# Tuning a nanobody against PqqD

The target, coenzyme PQQ synthesis protein D (PqqD) from Streptomycetaceae: MRYRIATDVVWMADDGEVRLYDAGSGEFQTLNSTAAELWLLVSEGRTVDAVVTETVRRYALEDTAQAAVVARDVRDFLDSLAGQGLLLAADAPAPAPAPGPSA

The starting nanobody: QVQLVESGGGMVQPGGSLRLSCAASGFISVFDAMSWVRRAPGKGPEWVSDIYALGGKTYYADSVKGRFTISRDNAKNTLYLQMNSLKPEDTALYYCVKTGAISGKGSESWGQGTQVTVSS

Predicted complex (target, then binder):
């Protein structure tokens, strides 16, 4: 699964943060330094699983309890951005189609 | 919506120490910023300290640098403020504040505050 940045969102990285303008809503927002890292990983086309793995590697590499918290929070935050319309579910490459029912 | 409950306030002599705790009874993301803010009698809010969970970066007002230490336990959703070498001017109601990782529409969540009184 991966997200893409919504086409109506203009953004720029600035001093470790990300500034967003959502042309659809007319709102300006700022992602703080740690949230900006997630946004940048998404902007590179990474899957949600890859974003989780990289964030755990950066911040929780030897701490299983903290790694679980980070993984949950990455997924929840990305889902929240999607719920706000800032990220959209991207078309993943389709897996091989399951066969339809046969007669 | 998160509820924040501070504890650990009390009365202490100048030069003493206190440790404040802030327990969350809801969800706090590791991407949210957590802060201590204080309000002295007759004054407006004064920022004391910030912490970002990832990376462990901490920031302090000049008036408390070297005396106060902020920390958080992300697994327990708990924020701490260790206050050493307390002075009468540290007397205030101390609030725990959560600020969301995305600002501009972010809402702050505030606790009820815990009173710290430094007097002889």
């Amino acid at each position: 699964m991966r997200y893409r940045i919504a086409t109506d969102v203009v953004w720029m990285a600035d001093d470790g943060e990300v500034r967003l303008y959502d042309a659809g809503s007319g709102e300006f927002q700022t992602l703080n330094s740690t949230a900006a890292e997630l946004w940048l990983l998404v902007s590179e086309g990474r899957t949600v699983d890859a974003v989780v793995t990289e964030t755990v590697r950066r911040y929780a590499l030897e701490d299983t309890a903290q790694a679980a918290v980070v993984a949950r929070d990455v997924r929840d935050f990305l889902d929240s951005l999607a719920g706000q319309g800032l990220l959209l579910a991207a078309d993943a490459p389709a897996p091989a189609p399951a066969p339809g029912p046969s007669a | 919506q998160v509820q924040l409950v501070e504890s650990g306030g009390g009365m202490v002599q100048p030069g003493g120490s206190l440790r404040l705790s802030c327990a969350a009874s809801g969800f706090i993301s590791v991407f949210d910023a957590m802060s201590w803010v204080r309000r002295a009698p007759g004054k407006g809010p004064e920022w004391v300290s910030d912490i970002y969970a990832l990376g462990g970066k901490t920031y302090y007002a000049d008036s408390v640098k070297g005396r106060f230490t902020i920390s958080r336990d992300n697994a327990k959703n708990t924020l701490y403020l260790q206050m050493n070498s307390l002075k009468p001017e540290d007397t205030a109601l101390y609030y725990c504040v959560k600020t969301g990782a995305i600002s501009g529409k972010g809402s702050e969540s505030w606790g009820q505050g815990t009173q710290v009184t430094v007097s002889s």

The site on PqqD combines a strand (Phe28 to Leu31), the loop residue Asn32 and neighbouring helices. The helices present nonpolar and aromatic side chains, including Leu38, Tyr59, Val74, Phe77 and Leu81, beside polar Thr34 and acidic Asp73.

In the starting model, the binder's CDR1 sets Phe31 among the helices, with Phe27 and Val30 against target Asp73. CDR2 reaches target Asn32, Thr34 and Tyr59, while CDR3 runs along the strand. Numbering is sequential along each chain and follows no antibody scheme.

All structures and binding effects here are computed, and none comes from experiment. Each trial modifies the template, the best design so far, and is compared with it.

## Trial 1

What does I102V + G104S in CDR3 do? Predicted binding is weaker, so the template stays. Val102 keeps isoleucine's contacts with target Gln29 and Leu31 and adds Phe77. Ser104 grazes target Phe28 and Gln29, where glycine had no steady partner. These contacts do not explain the loss.

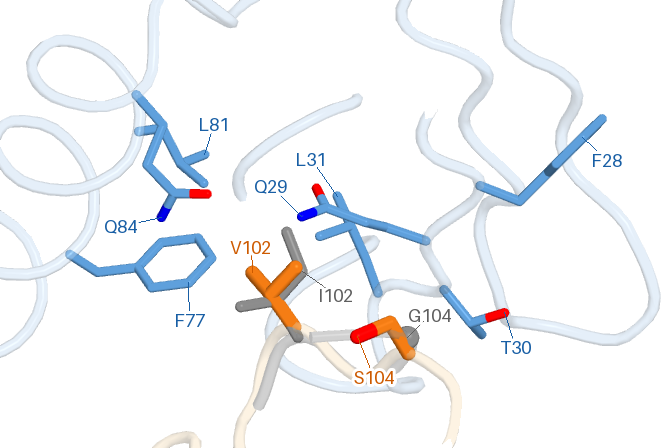
I102V + G104S near target Gln29, Leu31 and Phe77, with old side chains gray, new ones orange and target residues blue. Dashes in these pictures mark polar contacts in a single prediction; a bond that most other predictions lack is treated as absent in the text.

## Trial 2

How does L54F in CDR2 fare? It comes out behind in the prediction. Leu54 rests on target Thr34 and Tyr59, whereas phenylalanine trades Thr34 for Val70, and binder Phe31 picks up target Thr55. Both side chains are hydrophobic, so leucine's shape probably suits this spot better.

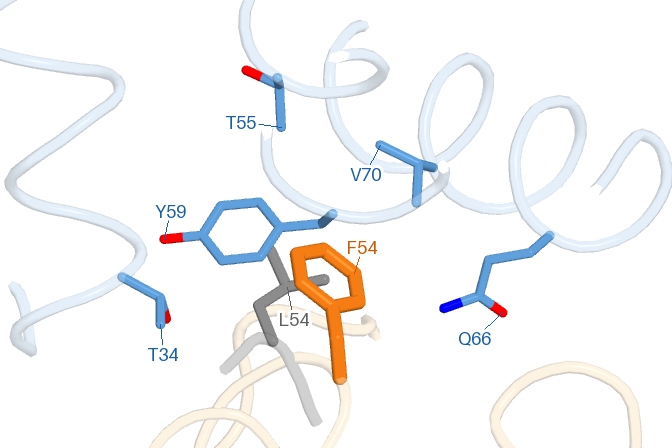
L54F beside target Thr34, Tyr59 and Val70.

## Trial 3

What follows from F31G + I102W, in CDR1 and CDR3? Predicted affinity falls sharply, and the binder cannot be placed reliably. In the template, Phe31 nestles among target Thr34, Leu38, Asp73, Val74 and Phe77. Glycine would leave that space empty, while tryptophan may crowd the place Ile102 holds beside target Leu31. Either could be responsible.

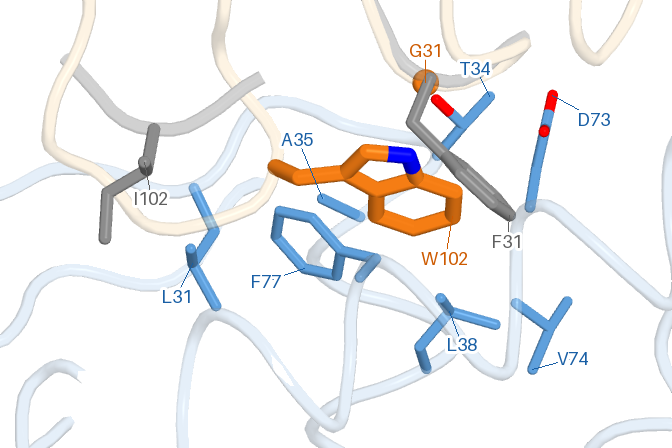
F31G + I102W laid onto the template's pose, near target Leu31, Leu38, Val74 and Phe77.

## Trial 4

Does I28D + S29D in CDR1 help or hurt? It is expected to hurt badly. Both original residues lightly touch target Asp73, and afterwards only position 29 does. Binder Phe27 also leaves Asp73, although binder Lys57 gains a salt bridge to target Glu37 and a hydrogen bond to Tyr59. Repulsion between the new carboxylates and Asp73 is a plausible cause.

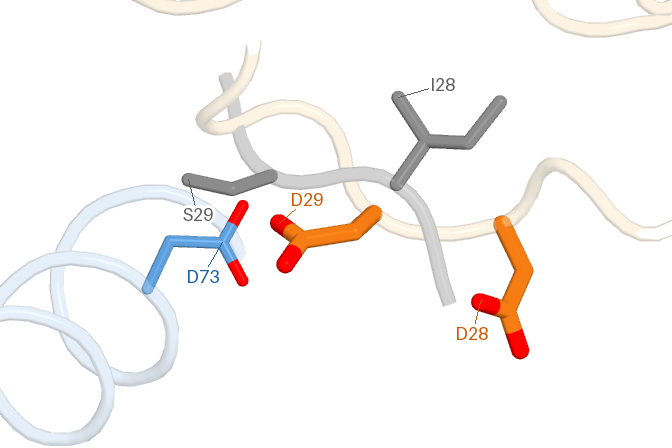
I28D + S29D with target Asp73.

## Trial 5

Where does S29N + A101Q, in CDR1 and CDR3, leave the design? It lands far behind in the prediction, with no dependable pose. Ser29 only skims target Asp73, but Ala101 lies against target Phe77 and shares a backbone hydrogen bond with Asn32. Glutamine may be too large there, though the paired change leaves the cause open.

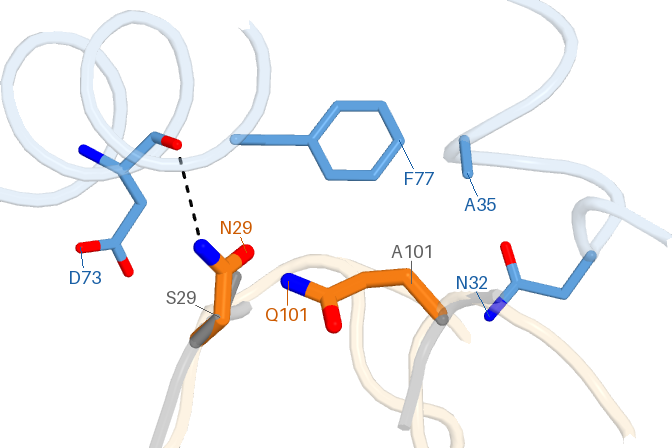
S29N + A101Q with target Asn32, Ala35, Asp73 and Phe77.

## Trial 6

What about A101T alone? Predicted binding is much weaker, and the model finds no convincing placement. This time the loss belongs to position 101. Threonine's branched side chain probably cannot fit against target Phe77 while the backbone stays bonded to Asn32, and the same lack of room would exclude glutamine.

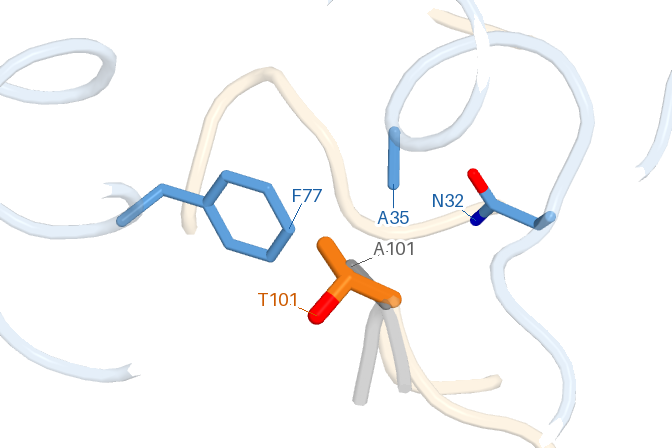
A101T beside target Asn32, Ala35 and Phe77.

## Trial 7

How does CDR1 take S29E + A33S? Predicted affinity drops steeply. Binder Ser29 and Ala33 make only glancing contact with target Asp73 and Asn32, respectively, and the variant has no trustworthy pose to inspect. An acid near Asp73 may again be unfavorable, but the added hydroxyl at binder position 33 could also matter.

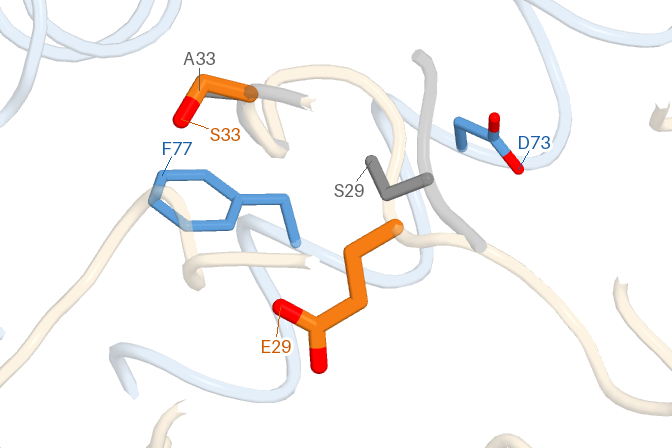
S29E + A33S laid onto the template's pose, with target Asp73 and Phe77.

## Trial 8

What is the effect of V30D + Y52K, in CDR1 and CDR2? The pair is expected to hurt greatly, and its position on the target becomes uncertain. Val30 leans on target Asp73 and hydrogen-bonds to it through the backbone, so aspartate would bring like charges together. Lysine also replaces the ring lying against target Asn32, which may add to the cost.

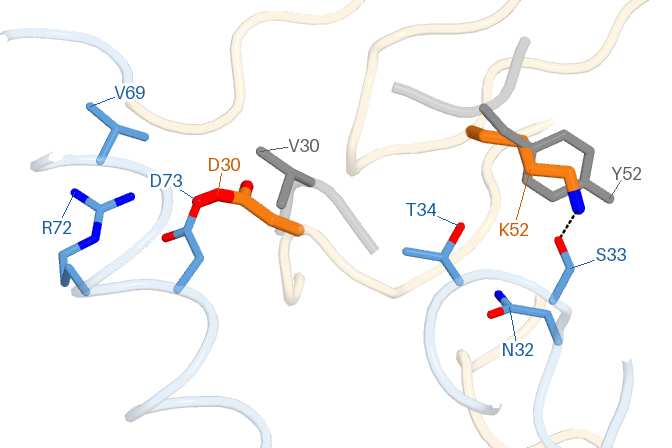
V30D + Y52K near target Asn32, Thr34 and Asp73.

## Trial 9

How does Y52L + K105P, in CDR2 and CDR3, compare? Predicted binding is stronger, and both changes enter the template. Tyr52's contact with target Asn32 gives way to a light touch of leucine on target Ser33. Pro105 loses lysine's salt bridge to target Glu27 and finds no steady replacement. The contacts do not account for the gain, though proline might stiffen CDR3 in a useful shape.

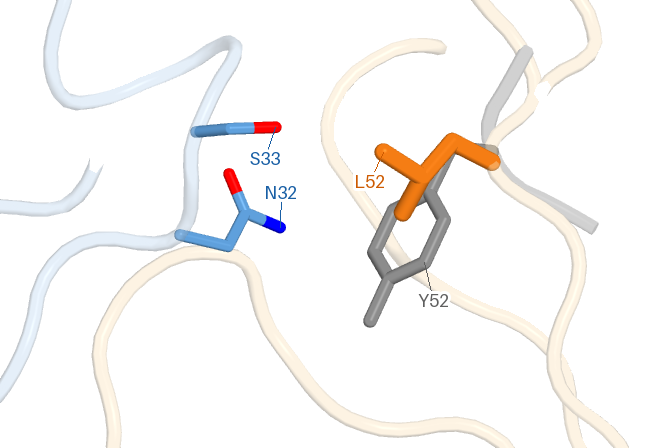
Y52L beside target Asn32 and Ser33.

## Trial 10

What happens with F27M + S29D in CDR1? The variant comes out far behind in the prediction. Met27 loses phenylalanine's contact with target Asp73, and Asp29 presses against that acid, which serine only brushed. Binder Phe31 gains contact with target Phe77 relative to the template. Charge repulsion would fit every trial with an acid at position 29, although none isolates it.

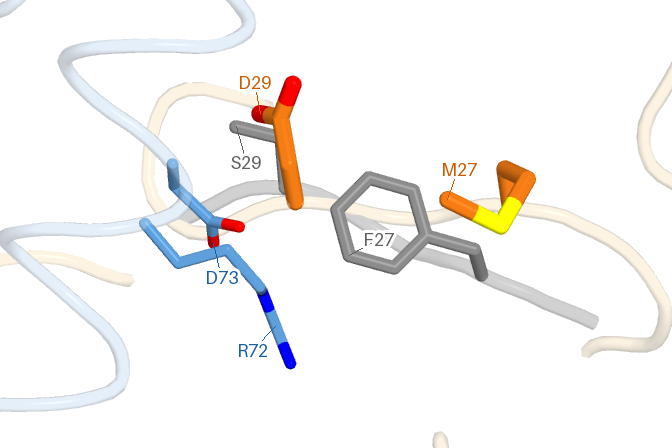
F27M + S29D with target Arg72 and Asp73.

## Trial 11

Which way does F27G + V30Y in CDR1 move the design? Predicted affinity falls. Tyr30 keeps the backbone hydrogen bond to target Asp73, but its side chain lies on Gln66, Val69 and Val70 instead. Gly27 gives up phenylalanine's contact with Asp73. Glycine may loosen the loop, or tyrosine may fit less well despite its wider reach.

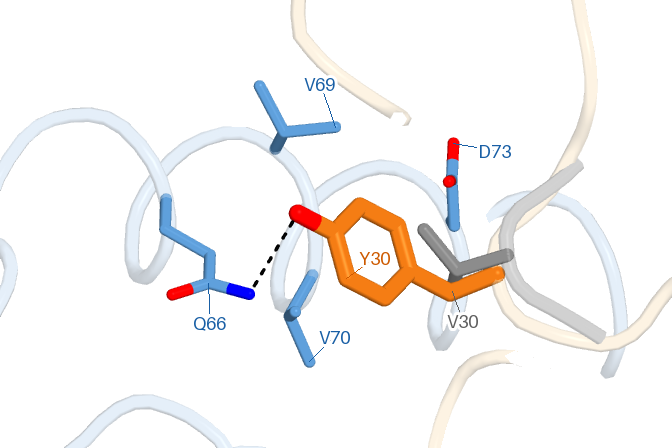
V30Y with target Gln66, Val69, Val70 and Asp73.

## Trial 12

What comes of S29N + L54E, in CDR1 and CDR2? Predicted binding weakens. Asn29 turns serine's faint contact with target Asp73 into a firmer one, with a hydrogen bond to its backbone. Glu54, however, leaves target Thr34 and Tyr59, and its backbone bonds to Gln66. Binder Phe31 swaps target Thr34 for Thr55, and binder Phe27 slips off Asp73. Losing leucine's nonpolar fit may outweigh the new bonds.

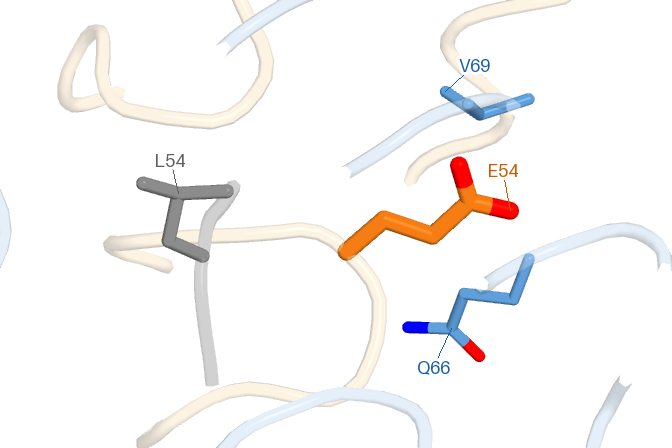
L54E near target Gln66 and Val69, with the old binder laid onto the new pose.

## Trial 13

What does A53L in CDR2 do? Predicted affinity rises, and Leu53 joins the template. Neither alanine nor leucine steadily touches the target, so the effect is probably indirect, perhaps through loop shape. Binder Leu52 now settles against target Asn32, while binder Phe27 and Leu54 lose their contacts with target Asp73 and Thr34, respectively.

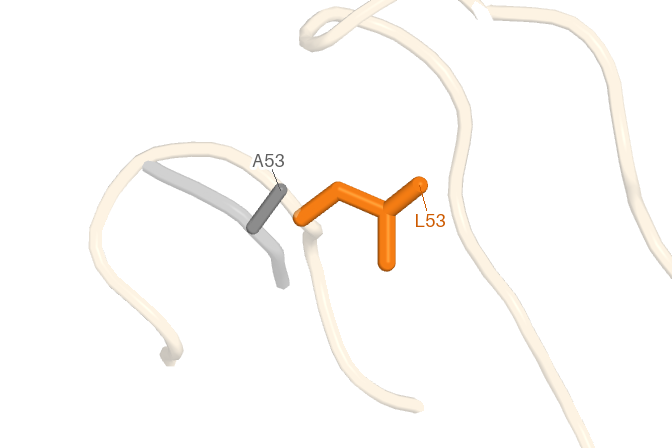
A53L, with no target residue close enough to draw.

## Trial 14

How does G55D + G104S, in CDR2 and CDR3, turn out? It comes out ahead in the prediction, and both changes are kept. Asp55 rests against target Tyr59, which glycine hardly reached, and Ser104 adds light contact with target Phe28 and Gln29. Binder Leu54 regains target Thr34 and binder Ile102 extends to Phe77 and Leu81, though binder Ser103 loses a hydrogen bond to target Thr30. Closer packing may explain the gain. G104S also appears in the losing pair of trial 1, so its own effect is unclear.

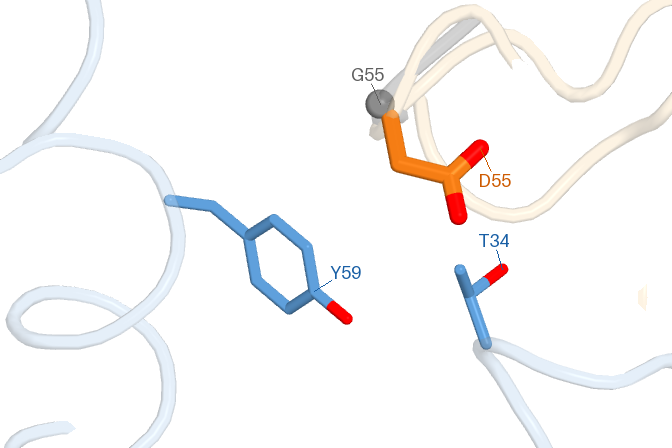
G55D beside target Thr34 and Tyr59.

## Trial 15

Does L52N + D55S in CDR2 help or hurt? The pair is expected to hurt. Asn52 exchanges leucine's packing against target Asn32 for a hydrogen bond to Thr34. Ser55 merely grazes target Thr34 and Tyr59, whereas aspartate sat against the tyrosine. The new bond, which must compete with water, seems not to repay the lost packing.

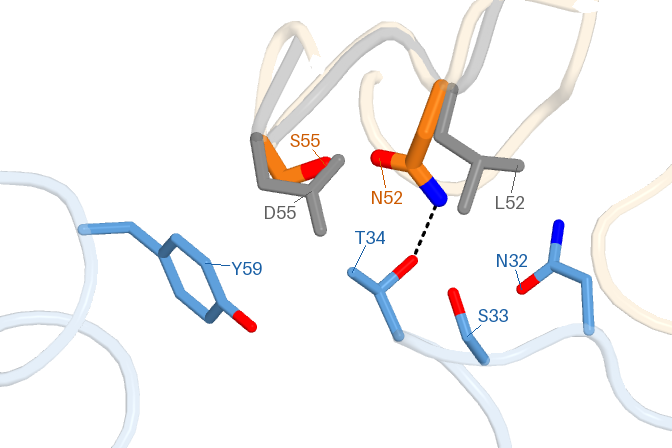
L52N + D55S with target Asn32, Thr34 and Tyr59.

## Trial 16

Where does L52I + P105I, in CDR2 and CDR3, stand? It falls behind in the prediction. Ile52 meets target Thr34 in place of Asn32, and Ile105 lacks proline's faint contact with target Phe28. Branching nearer the backbone at 52 or greater flexibility at 105 could each be the cause.

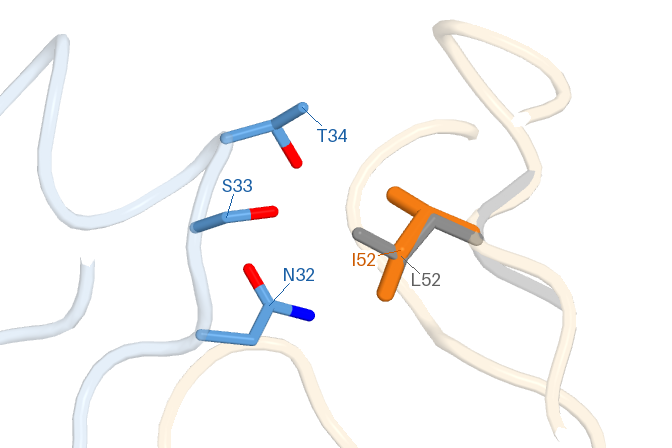
L52I near target Asn32, Ser33 and Thr34.

## Trial 17

What is the result of I102F in CDR3? Predicted binding is weaker, and the template stands. Phenylalanine retains isoleucine's contacts with target Gln29, Leu31, Phe77 and Leu81 and adds Gln84 and Leu86. The contacts alone do not explain the loss, but isoleucine's shape may suit this patch best, which would also fit the valine and tryptophan variants.

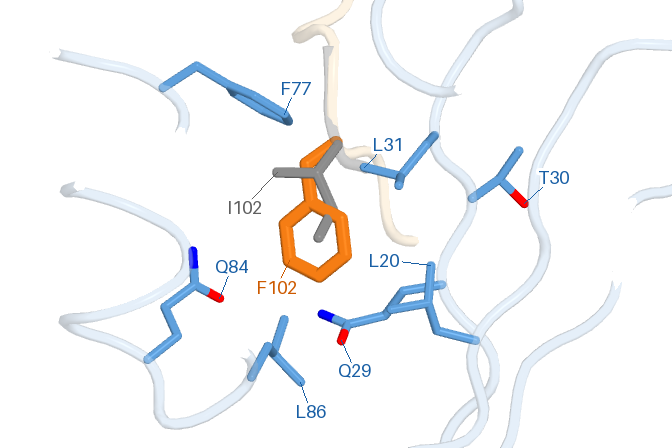
I102F among target Gln29, Leu31, Phe77, Gln84 and Leu86.

## What PqqD wants from a binder

The best design comes from trial 14 and carries Y52L + A53L + G55D + G104S + K105P. Its predicted binding is much stronger than the starting nanobody's, and its interface is modelled with confidence.

Its sequence: QVQLVESGGGMVQPGGSLRLSCAASGFISVFDAMSWVRRAPGKGPEWVSDILLLDGKTYYADSVKGRFTISRDNAKNTLYLQMNSLKPEDTALYYCVKTGAISSPGSESWGQGTQVTVSS

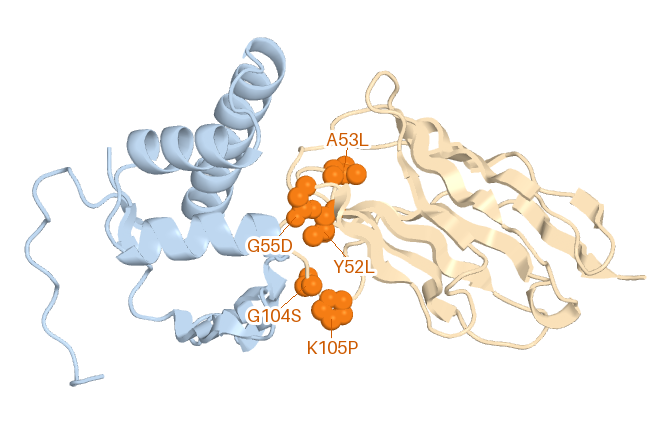
The final complex, with the target pale blue, the binder pale orange and side chains that differ from the start as orange spheres.

The predictions favor a core of nonpolar packing and backbone hydrogen bonds. The binder's aromatic Phe31 sits among the target helices, with compact Val30 on target Asp73. Binder Ala101 and Ser103 pair with the backbones of target Asn32 and Thr30. Single changes support alanine over threonine at 101, and aliphatic Ile102 and Leu54 over phenylalanine.

Around that core, the predictions favor leucine at 53, despite its lack of steady contact. Binder Leu52 against target Asn32, Asp55 against target Tyr59, and Ser104 and Pro105 in CDR3 are supported only as members of pairs.

The predictions disfavor extra bulk at 101 and aromatic rings at 54 or 102. Paired changes also argue against removing Phe31, charging position 54 or placing acids at binder positions 28 to 30, near target Asp73. In these models, a side chain's fit appears to matter more than how many target residues it touches.